Engineer: The target is dihydrofolate reductase: MIKLIFASGEHGEFGTPTGMPWPRHKQDMQEFKRLTKNNLVVMGNETFKTLGSKPLPERTNLVLTNSVPYLGIDFDKDDVMYAKASKESFGAFLKYLDSSIDEDVFVIGGAGVLVDALPYAGVVFHTVFHKVTEEATVYLPFENFFDKLYDSRVFAKVQSRPSDDGKATFEIYVPQVKGHF

The starting minibinder is: SKEKIADKIVKIFIGYIVVQMFAINKWAKTDKDKLRELLKEMQKIDNDYQSLSDEEKEEVKKEFSQFHVPAEYFIEGIKILIKFAKFKLAEN

Predicted complex (target, then binder):
């Protein structure tokens, strides 16, 4: 199944020049690992840089970039494949990956890749941080992303539960049977 | 347009190579005999291609161009998968 998994602030705060606009959150990191472990993970190159240009352990890491003409592998980075990014064929690419493996395809970021992936999502895992730093420079947009995710005609919210410390809310969305984008 | 169709075909082919990398990662942990079998199949494809005459290689390139996939992308993808399979077999 094609799944999105990401965190944001309440106003779409997604990243800073140095990382994330919230403190490291143990429960969120544990949930992210639990859900994505042993699956294919797809990300943009800016998100990969935010991870310190290191692959997520126990997952197959695919990094989308225009820095390769076709494909690239970095064996020094342990199991990272680079593929050329393309907006026009992204849906066909995700559908092919999903149909070809039994495991899940997780799209984790960046903001542009999540926007492009949203129409194909079978499940969306969204962690909402209720307080963020003022240093956010990267935002998930409301137009063409949260306006669709929060539209009950497009997605149903099937879970909303606070983190143990109350600093975040774990939300799960599934697409409506009709009105799929 | 023909350019959009060509891009889609190339992207699906990239997807095939990514799926094989995912399978190699999985089998390296769960079934190394399947990984060794896949490696043998990929090595045979590369060896058979390299044994072709220049004329025969041009015929292969012509066949791939009918599908808007450069033959060099396919062969480079196979070489990448061979290197990756060998790397994963050597880890443990």
């Amino acid at each position: 199944m094609i799944k999105l998994i990401f965190a944001s602030g309440e106003h779409g705060e997604f990243g800073t020049p140095t990382g994330m606009p919230w403190p490291r959150h143990k429960q969120d990191m544990q949930e992210f690992k639990r859900l994505t472990k042993n699956n294919l993970v797809v990300m943009g190159n800016e998100t990969f840089k935010t991870l310190g240009s290191k692959p997520l352990p126990e997952r197959t890491n695919l990094v989308l970039t225009n820095s390769v003409p076709y494909l690239g592998i970095d064996f020094d980075k342990d199991d990272v494949m680079y593929a050329k990014a393309s907006k026009e064929s992204f849906g066909a690419f995700l559908k092919y990956l999903d149909s070809s493996i039994d495991e899940d395809v997780f799209v984790i970021g960046g903001a542009g890749v999540l926007v492009d992936a949203l129409p194909y999502a079978g499940v969306v895992f969204h962690t909402v941080f209720h307080k963020v730093t003022e240093e956010a420079t990267v935002y998930l947009p409301f137009e063409n992303f949260f306006d669709k995710l929060y539209d009950s005609r497009v997605f149903a919210k099937v879970q909303s539960r606070p983190s143990d410390d109350g600093k975040a809310t774990f939300e799960i969305y599934v697409p409506q049977v009709k009105g799929h984008f | 347009s023909k350019e959009k169709i060509a891009d889609k075909i190339v992207k699906i082919f990239i997807g095939y190579i990514v799926v094989q990398m995912f399978a190699i990662n999985k089998w390296a942990k769960t079934d190394k005999d399947k990984l060794r079998e896949l490696l043998k199949e990929m090595q045979k494809i590369d060896n058979d291609y390299q044994s072709l005459s220049d004329e025969e290689k041009e015929e292969v390139k012509k066949e791939f161009s009918q599908f808007h996939v450069p033959a060099e992308y396919f062969i480079e993808g196979i070489k990448i998968l061979i290197k990756f399979a060998k790397f994963k077999l050597a880890e443990n």

Analyst: All structures and binding outcomes here are computed, not measured.

Engineer: Does K26R together with I80V hurt or help binding?

Analyst: It hurts predicted binding badly, so the start remains the baseline. In binder helix 1, Arg26 keeps the salt bridge to target Glu103 but loses lysine's packing against it. In helix 4, the shorter Val80 still meets target Ile73. Contacts with target Leu62, Tyr70 and Ser89 are lost elsewhere. Neither mutation can be blamed alone.

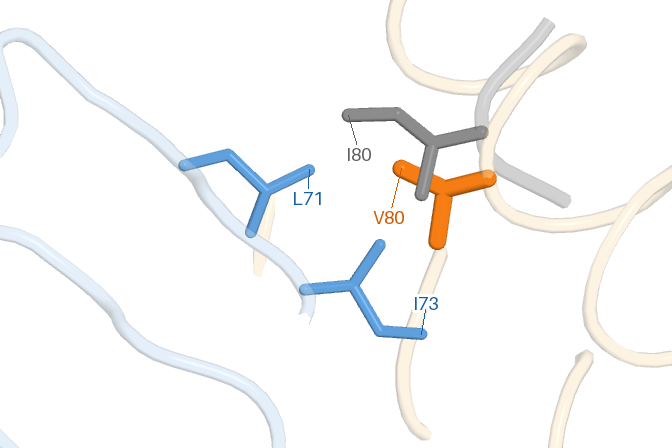
I80V near target Leu71 and Ile73, with the old side chain gray, the new one orange and target residues blue. Only one of the repeated predictions is pictured each time, with dashes for its possible hydrogen bonds; the text counts only contacts that most of the models share.

Engineer: Weaker or stronger: the binder with N25T?

Analyst: Weaker in the prediction, so the baseline stays. Binder Asn25 hydrogen-bonds to target Thr60, whereas threonine finds no lasting partner. Its shorter, branched side chain may lack the reach.

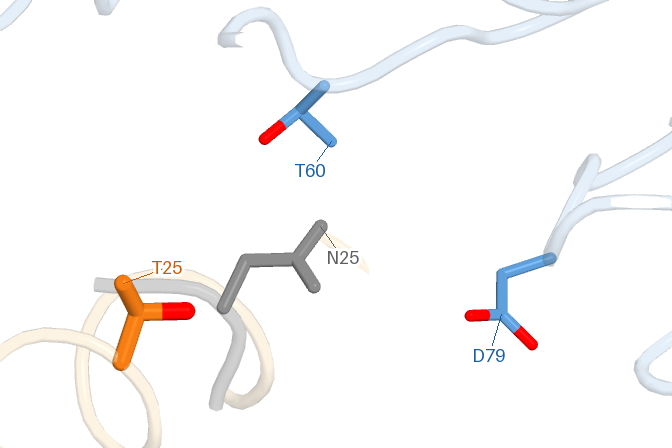
N25T near target Thr60 and Asp79.

Engineer: Is the variant with I14W, V18T and F84Y an improvement or a regression?

Analyst: A predicted regression, and it is dropped. Binder position 14 loses target Phe93, and position 18 loses target Leu62, although binder Tyr84 adds hydrogen bonds to target Asp79. Placing threonine's hydroxyl among target Leu40, Met81 and Leu97 may be costly, but the bulky tryptophan could also matter.

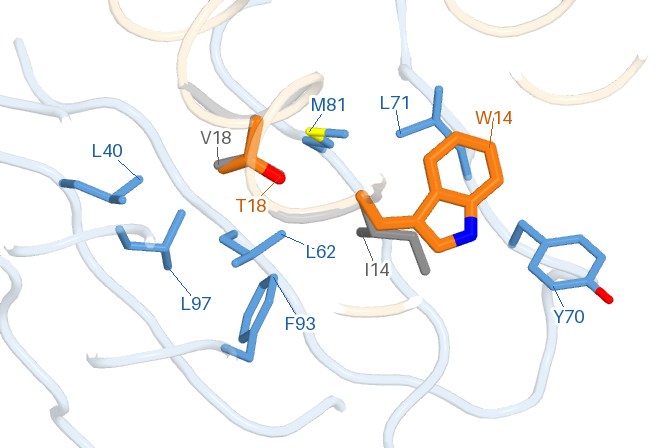
V18T and I14W near target Leu40, Leu62, Tyr70, Leu71 and Phe93.

Engineer: True or false: the I80Q variant binds less tightly than the baseline.

Analyst: False; it is predicted to bind more tightly and becomes the baseline. Binder position 80 shifts from target Ile73 to Phe75. Elsewhere, binder Ile17 gains target Met81 and binder Tyr73 gains target Pro69, while some other packing disappears. The benefit may reflect this resettling more than the amide itself.

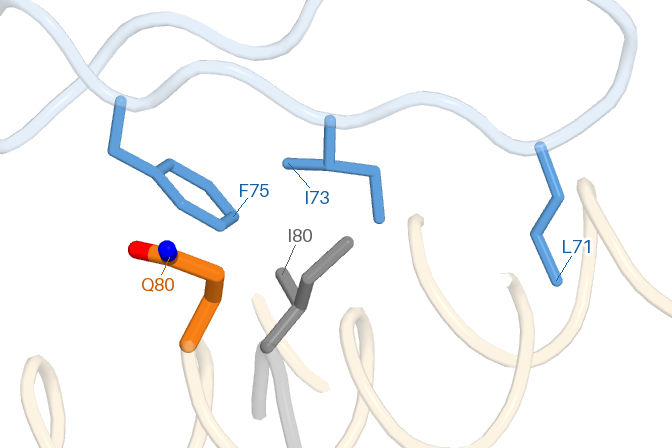
I80Q near target Leu71, Ile73 and Phe75.

Engineer: Does F87R disrupt association with the target?

Analyst: No, modelled association is promoted, and F87R is kept. Binder Phe87 only grazes target Asp78. Arginine lies against target Phe75, hydrogen-bonds to its backbone and forms a salt bridge with target Asp79. A long, positive side chain seems to suit this acidic loop.

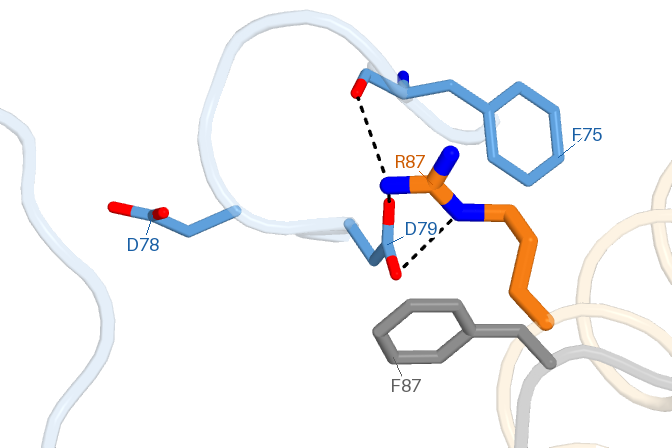
F87R near target Phe75, Asp78 and Asp79.

Engineer: Do K11Q, I17L and M21F together hurt or help?

Analyst: They help predicted binding and join the baseline. Binder Phe21 retains methionine's contacts with target Thr60 and Met81 and extends to Ile73, Asp79 and Val80. Binder Gln11 preserves the hydrogen bond to target Lys84's backbone and adds Ala85, while binder Leu17 still meets target Leu71. The ring plausibly fills space better, but its contribution is not isolated.

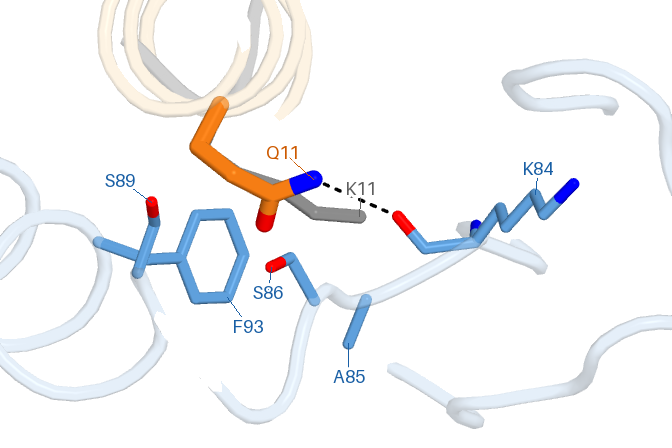
K11Q near target Lys84, Ala85, Ser86, Ser89 and Phe93.

Engineer: Weaker or stronger with F84L?

Analyst: Neither, by prediction, so binder Phe84 stays. Leucine covers the same target residues, Ile73 and Phe75, and also touches Asp79. Hydrophobic bulk appears sufficient here without a ring.

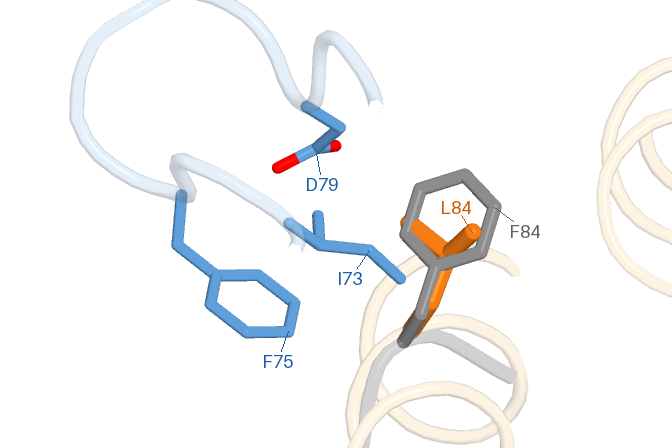
F84L near target Ile73, Phe75 and Asp79.

Engineer: Is K8D with V10N an improvement or a regression?

Analyst: A computed improvement, and both carry forward. Binder Asp8 keeps the backbone hydrogen bond to target Ser89, adds one through its side chain and touches Ala92. Binder Asn10 replaces valine's packing against target Tyr70 with a hydrogen bond. Neighboring bonds to target Ser86, Glu88 and Ser89 also rearrange. Short polar groups may suit these target hydroxyls, though the credit belongs to the pair.

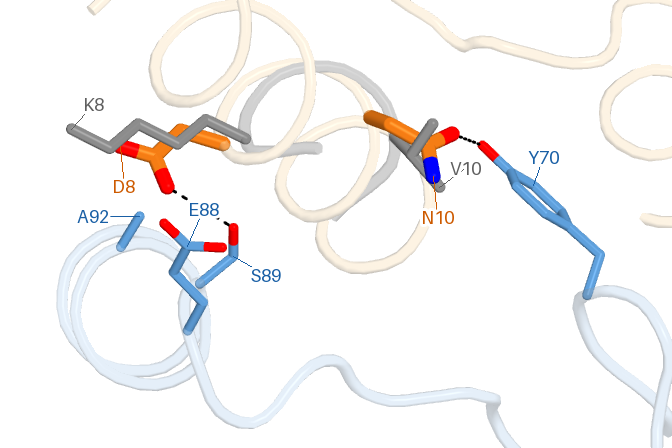
K8D and V10N near target Tyr70, Glu88, Ser89 and Ala92.

Engineer: True or false: the F22Y variant binds less tightly than the baseline.

Analyst: False; expected binding is roughly equal, and binder Phe22 stays. Either ring rests against target Asn39, Leu40, Thr60, Ile101 and Glu103. Tyrosine adds hydrogen bonds to target Glu103 and the Asn38 backbone, which may only repay the cost of taking its hydroxyl out of water.

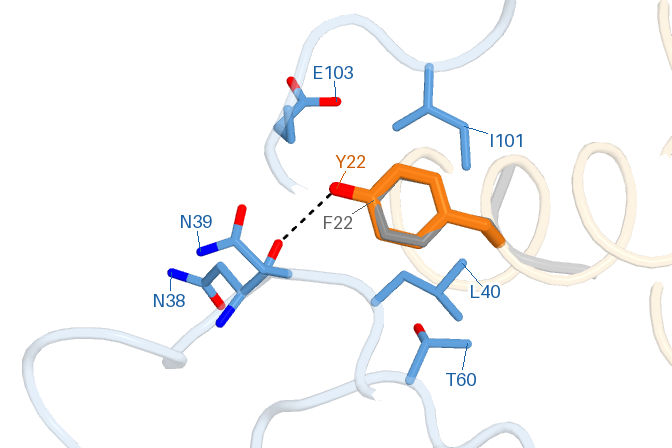
F22Y near target Asn38, Leu40, Ile101 and Glu103.

Engineer: Does Y73G disrupt association?

Analyst: No, predicted association is essentially unaffected, and the baseline stands. Binder Tyr73 leans on target Pro69 and Tyr70, while glycine hardly reaches the latter. Binder Asn10 gains a backbone hydrogen bond to target Tyr70, so the ring's loss may be either cheap or compensated.

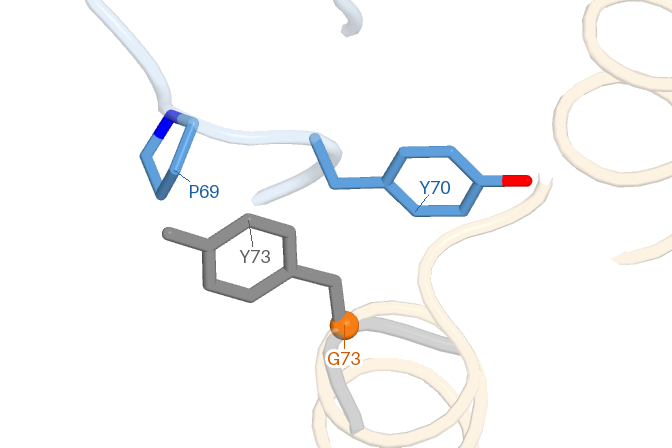
Y73G near target Pro69 and Tyr70.

Engineer: Does Q80I hurt or help?

Analyst: Neither in the prediction, so binder Gln80 remains. Isoleucine gives up a hydrogen bond to target Ile73's backbone, keeps the packing against Ile73 and Phe75, and adds Leu71. Glutamine's earlier advantage apparently depends on the surrounding binder residues, which now differ.

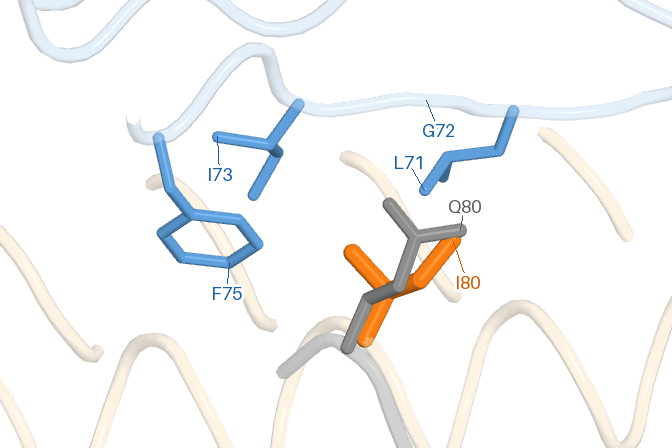
Q80I near target Leu71, Gly72, Ile73 and Phe75.

Engineer: Weaker or stronger: the binder with K88N?

Analyst: Neither, as modelled, and the mutation is not kept. Binder Lys88's salt bridge to target Asp79 disappears, and asparagine makes no stable contact. That bridge seems dispensable, perhaps because binder Arg87 already supplies positive charge nearby.

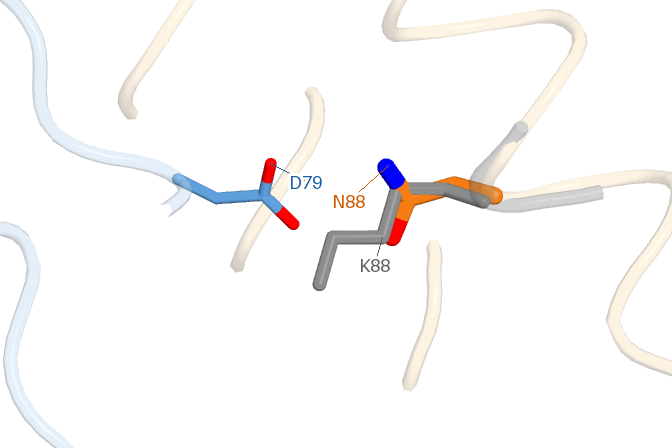
K88N near target Asp79.

Engineer: Is N25Y an improvement or a regression?

Analyst: Neither; it is predicted to perform on par, leaving the baseline unchanged. Binder Asn25 now only brushes target Thr60 and Asp79, so there may be little to lose. Tyrosine reaches target Arg59 and Thr60, but binder Val18 loses target Leu40, possibly offsetting that gain.

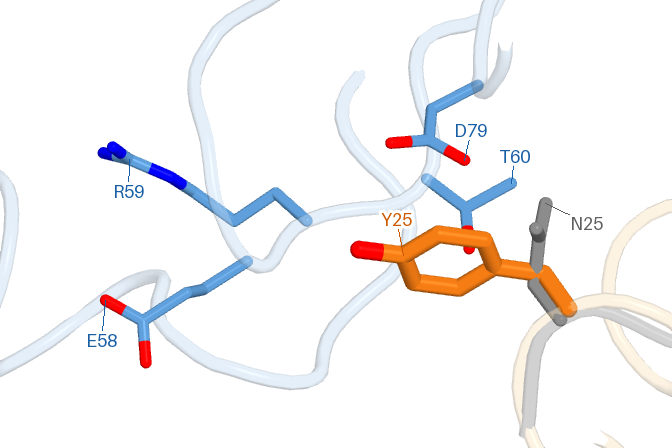
N25Y near target Glu58, Arg59, Thr60 and Asp79.

Engineer: True or false: the variant with D8G, I14V and F21Q binds less tightly than the baseline.

Analyst: True, its predicted binding is weaker, and it is set aside. Binder Gly8 lacks the side chain that engages target Ser89 and Ala92. Binder Val14 trades target Lys84 for Phe93. Binder Gln21 hydrogen-bonds to target Asp79's backbone but abandons Ile73 and Val80, and binder Asn10 loses its bond to target Tyr70. Both lost packing and lost polar contacts could contribute.

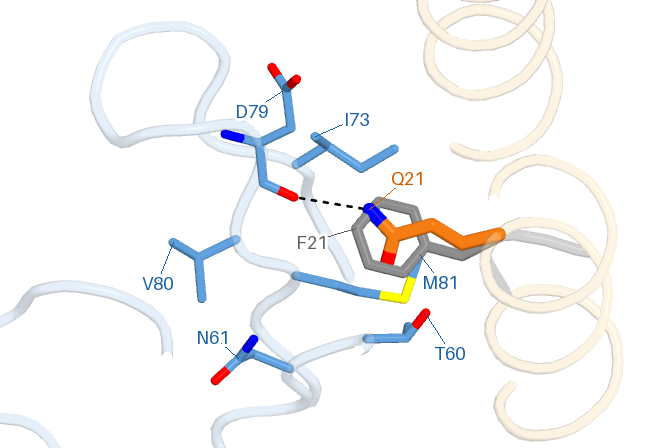
F21Q near target Thr60, Ile73, Asp79, Val80 and Met81.

Engineer: Does F21Y disrupt association?

Analyst: No, computed association is about the same, and binder Phe21 stays. Tyrosine still covers target Thr60, Ile73 and Met81 and hydrogen-bonds to the Asp79 and Met81 backbones. Contact with target Val80 disappears, as do binder Lys88's salt bridge and binder Val18's contact with target Leu40. The gains and losses seem to balance.

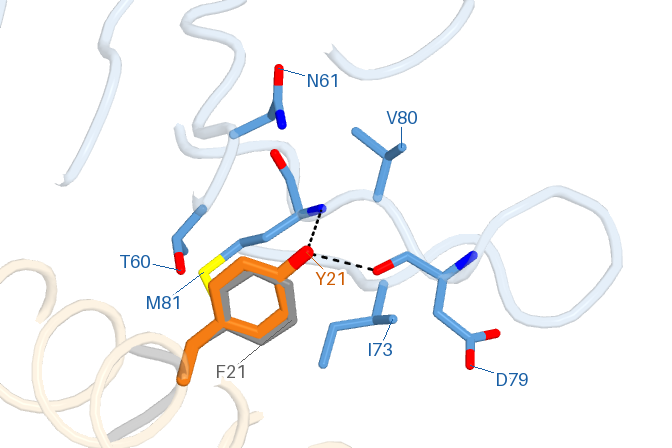
F21Y near target Thr60, Ile73, Asp79, Val80 and Met81.

Engineer: Which design is best overall?

Analyst: The one carrying K8D, V10N, K11Q, I17L, M21F, I80Q and F87R. It is predicted to bind far better than the start, with a confidently modelled interface. Its sequence is: SKEKIADDINQIFIGYLVVQFFAINKWAKTDKDKLRELLKEMQKIDNDYQSLSDEEKEEVKKEFSQFHVPAEYFIEGIKQLIKFAKRKLAEN

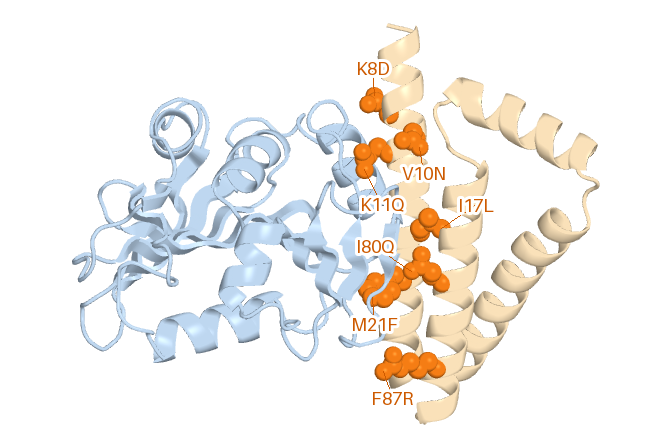
The whole final complex, with the target pale blue, the binder pale orange and side chains that differ from the start as orange spheres.

Engineer: What does this target want from a binder?

Analyst: The predictions favor a hydrophobic center on binder helix 1. Binder Val18 sits among target Leu40, Leu62, Met81, Phe93 and Leu97, supported by binder Ile14, Leu17 and Val19. Phenylalanine and tyrosine serve about equally at binder positions 21 and 22. Earlier in that helix, the favored combinations are polar, with binder Asp8, Asn10 and Gln11 bonding to target Ser89, Tyr70 and the Lys84 backbone, respectively.

On helix 4, they favor arginine at 87 beside target Asp78 and Asp79; in the final design it pairs with Asp78. Phenylalanine or leucine at binder position 84 covers target Ile73 and Phe75, as does glutamine or, in the final setting, isoleucine at 80. Binder Tyr73 and Lys88 are individually replaceable.

They disfavor threonine at binder position 25, K26R combined with I80V, and the combinations that put small or flexible polar side chains at 18 or 21. Extra hydrogen bonds alone do not guarantee better predicted binding.